The target is a bacterial DUF1805 domain-containing protein.

Target sequence: MACDAYEIPTPNASLLAIRAGSGMLACGYLKIETAEKLGDALAIVTGVGDFEQMLEKPVAAASSAAAALGVRVGMSGREALICMK

Starting binder sequence: SPNEIPIIIKRFELDGGATTYRLSIDEDGDYTLEVLVPYEPEEEDSVVEQFLAFLAQLSHIPIARDFREKAYRRFMERRRE

Predicted starting complex, target first:
């Protein structure tokens, strides 16, 4: 499964995102409410400073489209990406 | 710019190796793509194109919109040459 990950510097932190298929695992800069409006599969992990932590941390929130793909709160970011492939 | 923190792009397989890139975008929208950790490097256009497509999906986030607006026209110009 191929993934693209992006780290975009912000004034006080970094925006971190990992894409797989049409889904995305992201840090707290993205909002589940926005993903719901757009119909996007989005899973959020918090407390992350690099891509490796994103794969290890538990999903804190997931959009309805992500849940339809099997994403559940509490699973690892890695498991969520596999669901959304 | 010496005060900008460049964008990091990592293309990888979950259980495999990764190619890590540094994308630098200046205030005029000119950009450079550097391969930091070569594993299976891709053509520059493919990497930049996928990043710009990602940013287009985040147009509601100001920093992502700003980076896309700066670099998109230059990317299209380079492809025509």
């Amino acid at each position: 499964m191929a993934c693209d990950a992006y780290e975009i510097p912000t004034p006080n932190a970094s925006l971190l995102a990992i894409r797989a298929g049409s889904g995305m695992l992201a840090c707290g800069y993205l909002k589940i409410e926005t993903a719901e409006k757009l119909g996007d599969a989005l899973a959020i992990v918090t407390g992350v400073g690099d891509f490796e932590q994103m794969l290890e941390k538990p999903v804190a929130a997931a959009s309805s489209a992500a849940a339809a793909l099997g994403v559940r709160v509490g699973m690892s970011g890695r498991e969520a990406l596999i669901c959304m492939k | 710019s010496p005060n900008e923190i460049p964008i990091i792009i990592k293309r990888f397989e979950l259980d495999g190796g990764a190619t890590t890139y540094r994308l630098s975008i200046d205030e005029d929208g000119d950009y450079t793509l550097e391969v930091l950790v070569p594993y299976e490097p891709e053509e520059e256009d493919s990497v930049v194109e996928q990043f710009l497509a990602f940013l287009a999906q985040l147009s509601h986030i100001p920093i992502a919109r700003d980076f896309r607006e700066k670099a998109y026209r230059r990317f299209m110009e380079r492809r025509r040459e």

All structures and binding outcomes here are computed predictions, and none has been tested by experiment.

Trial 1 makes the binder edits S24T and A53S, and the predicted effect is positive. In helix 1, Ala53 has no stable partner, whereas the hydroxyl of Ser53 hydrogen-bonds to target Arg19. Binder Gln50 also gains a backbone hydrogen bond to that arginine, while Phe54 stops packing against it. Position 24, in strand 2, makes no lasting target contact either way, so Ser53 is the likelier contributor, though neither edit is tested alone. This variant becomes the current lead.

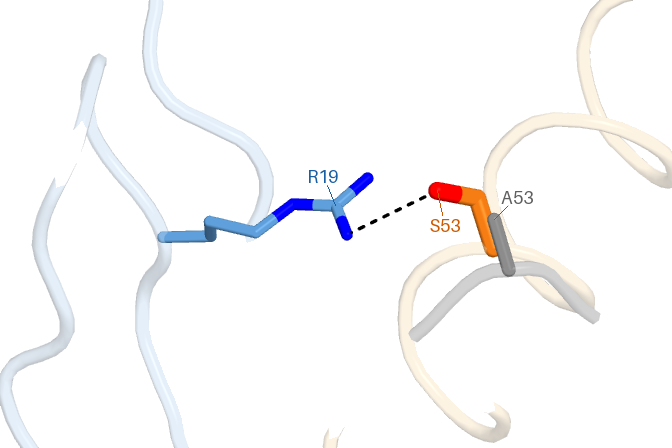
A53S beside target Arg19, with the old side chain in gray, the new one in orange and the target in blue. Dashes in these pictures mark polar contacts in a single prediction; only those that persist from model to model count as bonds in the text.

Trial 2, I9M in strand 1, brings a large predicted loss. Binder Ile9 rests against target Tyr6, and methionine keeps that contact while also reaching Asp4. The contacts do not explain the loss, though β-branched isoleucine may support the strand better than flexible methionine.

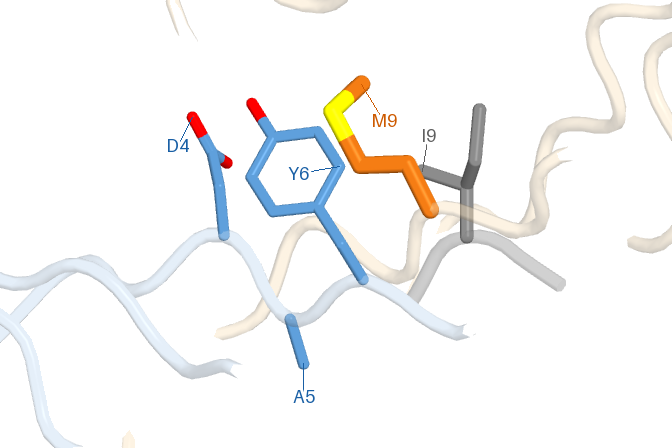
I9M with target Asp4, Ala5 and Tyr6.

Trial 3 combines K10Y and F54Y and underperforms badly in silico. In the current lead, Lys10 lies against target Phe51, and Phe54 in helix 1 meets target Tyr6, Ala17 and Met24. The variant cannot be placed reliably on the target. A hydroxyl may be unwelcome in the largely nonpolar patch around Phe54, but either edit could be responsible.

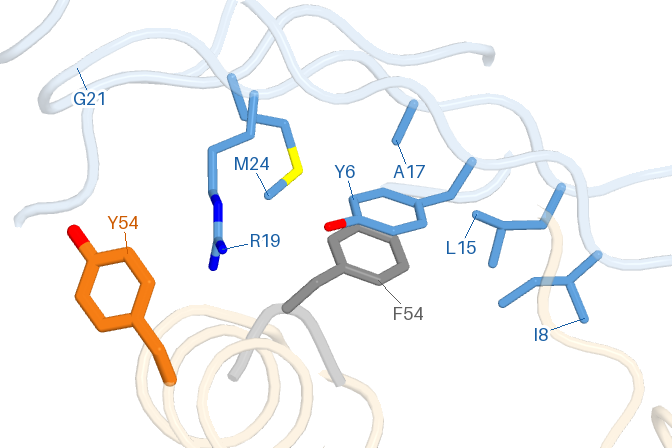
F54Y overlaid on the earlier design's pose, near target Tyr6, Ala17 and Met24.

With F12Y and F54W, trial 4 is predicted to bind far more weakly. Binder Phe12, in strand 1, touches target Cys3, Ala5 and Ile18, while tyrosine retains only Cys3. Trp54 reaches target Ile8, Leu15 and Arg19 but leaves Met24, and binder Gln50 and Ser53 lose their hydrogen bonds to Arg19. Both larger side chains may fit their sites less well.

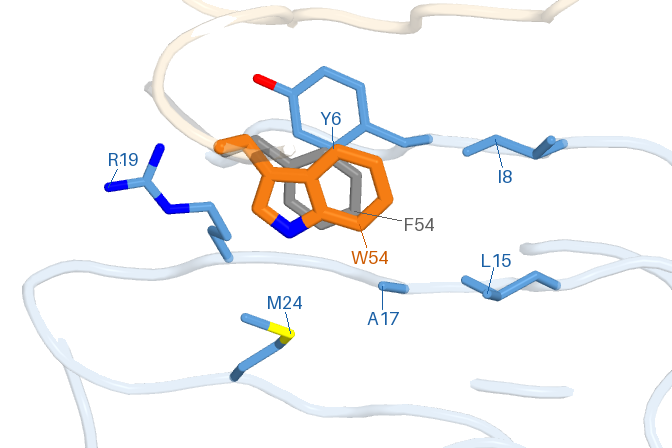
F54W among target Tyr6, Ile8, Leu15, Ala17, Arg19 and Met24.

Trial 5 tries P6R and leaves the prediction essentially unchanged. Proline and arginine alike only graze target Glu7 and Pro9 from strand 1, and the added charge forms no salt bridge. The current lead keeps Pro6.

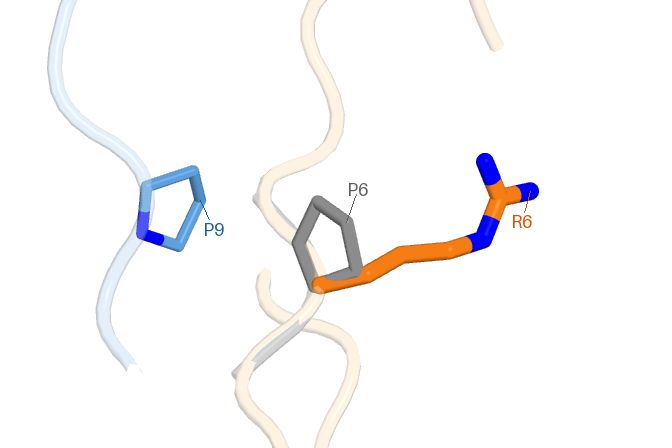
P6R next to target Pro9.

For R11I and F54Q, in trial 6, the predicted effect is negative. Isoleucine cannot replace the salt bridge from Arg11, in strand 1, to target Asp4. Polar Gln54 gives up target Tyr6, Ala17 and Met24 and lies against Arg19, which loses its bonds to binder Gln50 and Ser53. Both the lost charge pair and the lost nonpolar packing are plausible causes.

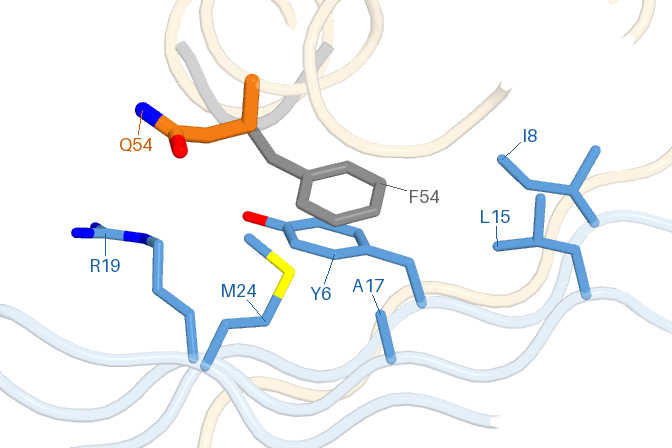
F54Q with target Tyr6, Ala17, Arg19 and Met24.

Trial 7 pairs R11A with H60R, and the predicted loss is large. The edits remove the arginine that pairs with target Asp4 and the loop histidine that leans on target Thr34. No dependable model of the complex emerges, so the new contacts are unknown, but losing the salt bridge is again a candidate explanation.

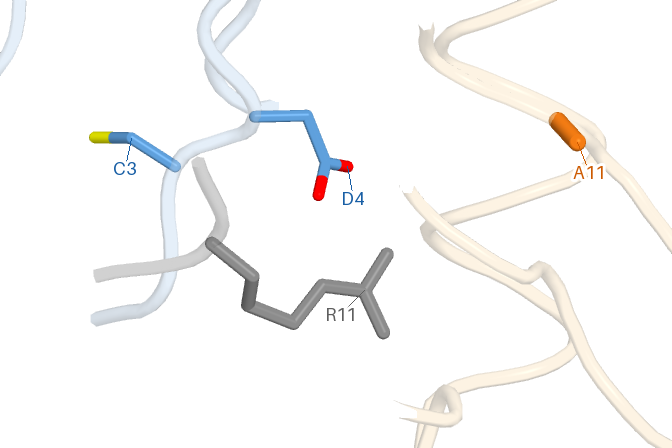
R11A superimposed on the earlier design's pose, with target Cys3 and Asp4.

Trial 8, K10V, performs on a par with the current lead in silico. Valine preserves both the backbone hydrogen bond with target Ala5 and the packing against target Phe51. Neither interaction requires lysine's charge, which probably explains the tolerance. The edit is not carried forward.

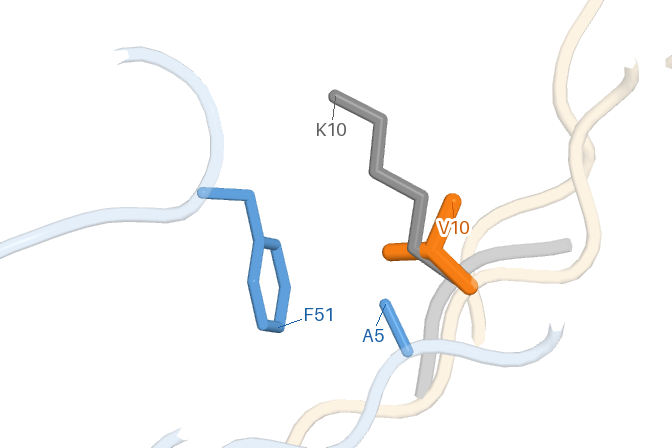
K10V beside target Ala5 and Phe51.

Trial 9 introduces D30N and S53D, with a neutral predicted effect. Position 30, in strand 3, has no persistent target contact before or after. Despite its complementary charge, Asp53 only brushes target Arg19, where serine makes a hydrogen bond. Renewed packing of binder Phe54 against Arg19 may compensate. Neither edit is kept.

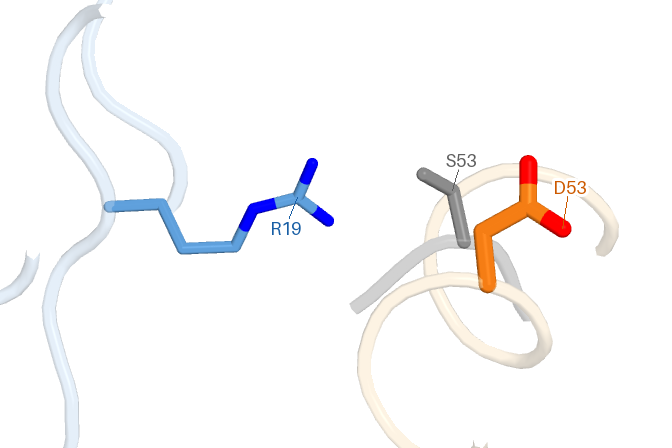
S53D near target Arg19.

In trial 10, E13L and F54W together underperform by a wide margin in silico. Glu13, in strand 1, has only glancing contact with target Met1 and Ala2, while Phe54 is seated against target Tyr6, Ala17 and Met24. The variant's placement is uncertain. Suspicion falls on the bulky tryptophan, which also appears in trial 4, although it has a companion edit both times.

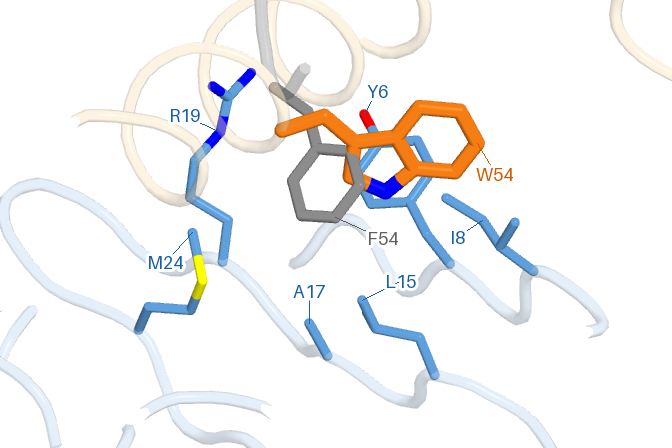
F54W laid over the earlier design's pose, near target Tyr6, Ala17 and Met24.

Trial 11 makes I8V and F12Y and is predicted to bind much more weakly. Binder Val8 keeps the backbone hydrogen bond with target Glu7. Tyr12 keeps its backbone bond with target Cys3 but packs only against Ala5, and binder Leu14 loses target Ile82. As in trial 4, tyrosine loses contact with target Ile18, suggesting that its hydroxyl suits this nonpolar site poorly.

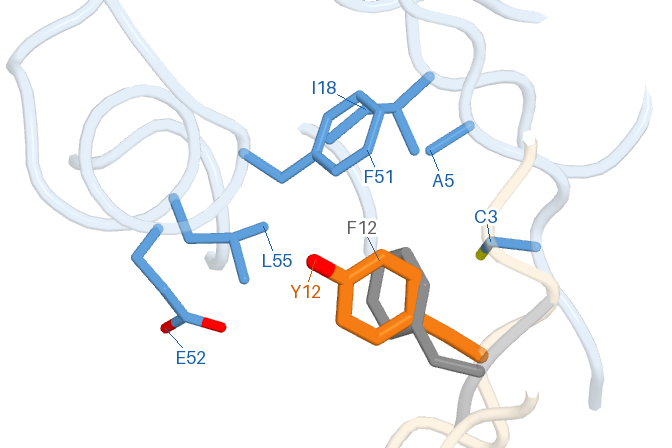
F12Y among target Cys3, Ala5, Ile18 and Leu55.

L14W and L58S give a predicted loss in trial 12. In the loop after strand 1, Trp14 still touches target Met1 and Ile82 and now rests on Arg78, but it lacks leucine's Cys3 contact and backbone hydrogen bond to Arg78. In helix 1, small, polar Ser58 loses the hydrophobic contact with target Leu30. Either change could account for the result.

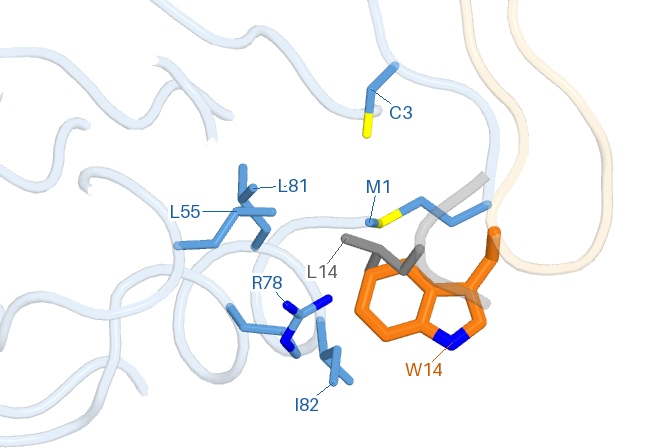
L14W with target Met1, Cys3, Arg78 and Ile82.

Trial 13 tests I7E with R11T, and the predicted effect is strongly negative. Binder Ile7 sits lightly against target Glu7, Ile8 and Pro9, and Arg11 pairs with target Asp4. The variant has no trustworthy bound arrangement. Adding a negative charge and removing a positive one may be costly beside this acidic target strand.

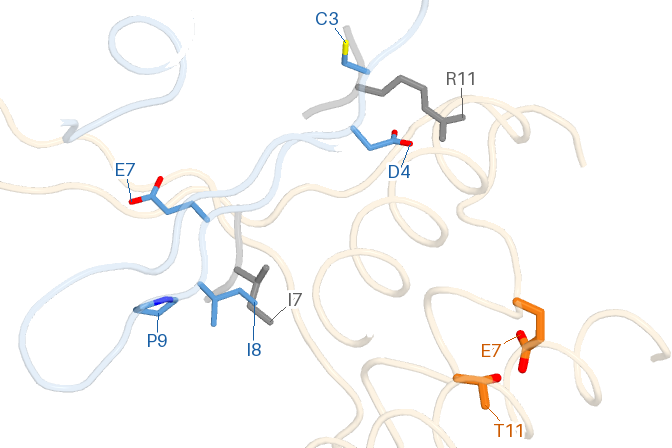
R11T and I7E overlaid on the earlier design's pose, with target Cys3, Asp4, Glu7, Ile8 and Pro9.

Trial 14 makes the single edit I7Y, which underperforms heavily in silico. Tyrosine packs more fully than isoleucine against target Ile8 and Pro9, yet binder Gln50, Ser53 and Gln57 all lose their hydrogen bonds to target Arg19. One reading is that extra bulk on strand 1 shifts helix 1, so a closer local contact comes at a cost elsewhere.

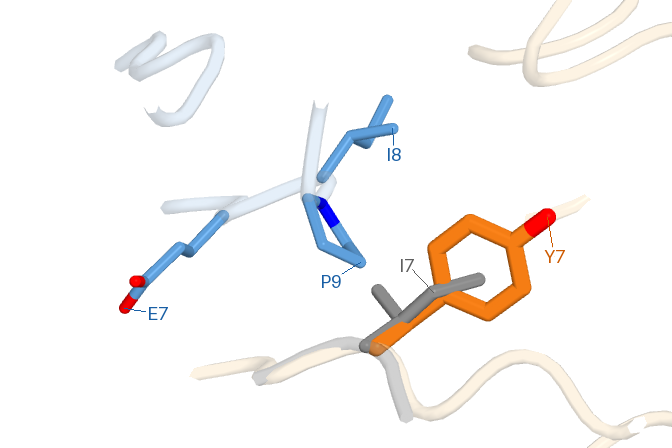
I7Y alongside target Glu7, Ile8 and Pro9.

K10R, in trial 15, leaves predicted binding about level. Arginine retains the backbone bond with target Ala5 and the packing against target Phe51, and adds a salt bridge to target Glu52. Charge pairs often yield little once the cost of shedding water is paid, which may be the case here. Lys10 stays.

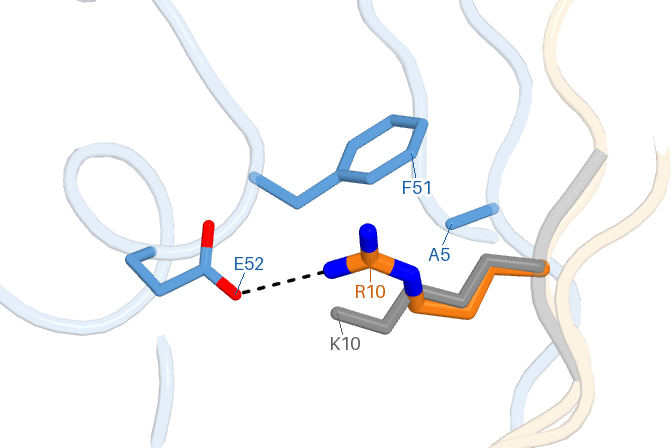
K10R with target Ala5, Phe51 and Glu52.

Trial 16 combines F12M and F67I and outperforms the current lead in silico. Met12 keeps the backbone bond with target Cys3 and the packing against Cys3 and Ile18, though not Ala5. In helix 2, Ile67 only skims target Ile8, where phenylalanine packs. Binder Pro6 now meets target Pro9, and binder Leu14 regains a backbone bond with Met1 while losing Ile82. Flexible, nonpolar methionine may let the strand settle, but the edits cannot be credited separately. Both enter the current lead.

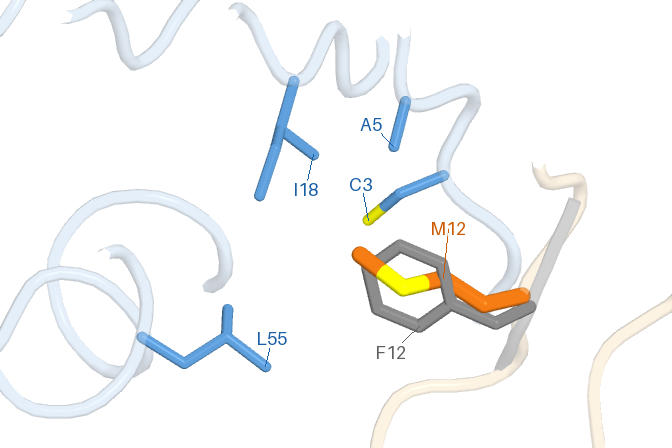
F12M among target Cys3, Ala5, Ile18 and Leu55.

Trial 17, F51K with I63Q, produces a large predicted loss. The binder's Phe51, in helix 1, lies against target Tyr6 and Ile8, and its Ile63, in helix 2, against target Thr10. The variant's binding mode is unresolved. Placing charged or polar groups at these packing sites probably disrupts them.

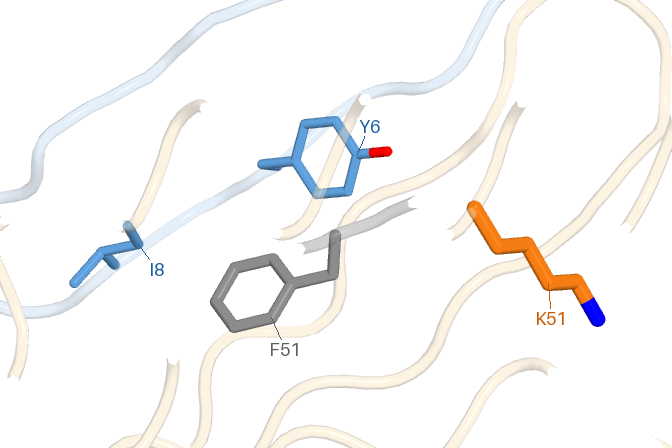
F51K superimposed on the earlier design's pose, with target Tyr6 and Ile8.

Trial 18 makes Q50R and is predicted to bind more tightly. Gln50, in helix 1, makes a backbone hydrogen bond to target Arg19, whereas Arg50 lies against target Asp4 and forms a salt bridge with it. Binder Arg11 keeps its own bridge, so the gain plausibly comes from engaging this aspartate from both helix and strand. The edit is kept.

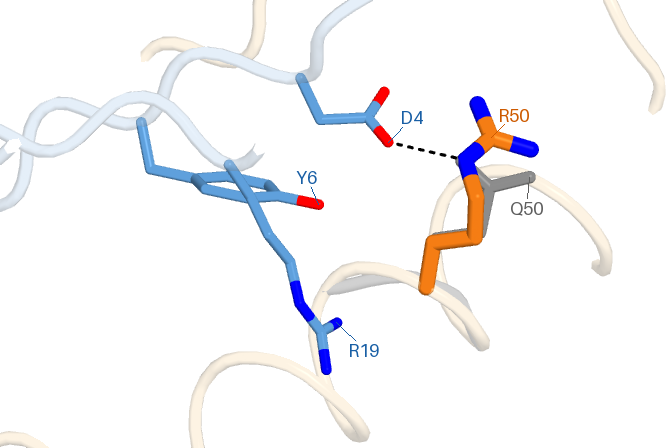
Q50R with target Asp4, Tyr6 and Arg19.

The best design overall carries F12M, S24T, Q50R, A53S and F67I. Its interface is modelled with confidence, and it far outperforms the starting binder in silico.

Its sequence: SPNEIPIIIKRMELDGGATTYRLTIDEDGDYTLEVLVPYEPEEEDSVVERFLSFLAQLSHIPIARDIREKAYRRFMERRRE

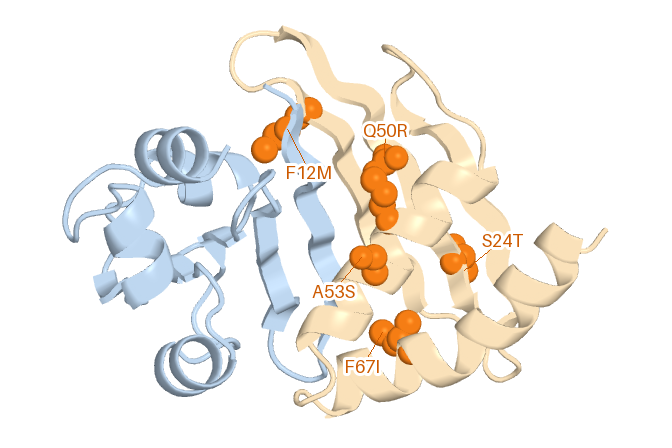
The whole final complex, with the target in pale blue, the binder in pale orange and side chains that differ from the start as orange spheres.

For this target, the predictions favor a binder strand that pairs with the target's N-terminal segment, with backbone hydrogen bonds from binder positions 8, 10, 12 and 14 to target Glu7, Ala5, Cys3 and Met1. Along it they favor isoleucine at 7 and 9, arginine at 11 for target Asp4, nonpolar methionine or phenylalanine at 12, and leucine at 14. Position 10 accepts lysine, valine or arginine, and position 6 proline or arginine.

On the helical side, the favored binder offers Arg50 to target Asp4 and hydrogen bonds from Ser53 and Gln57 to target Arg19, although aspartate appears tolerated at 53. Its Phe51 and Phe54 cover the patch formed by target Tyr6, Ile8, Ala17 and Met24. Its Leu58, Ile61 and Ile63 extend the nonpolar packing to target Leu15, Leu30 and Thr10.

The clearest edits to avoid are I7Y and I9M, each a large predicted loss alone. With less certainty, because the evidence comes from paired edits, the predictions also disfavor removing binder Arg11, placing tyrosine at 12, making position 54 larger or more polar, and putting polar side chains at 51, 58 or 63.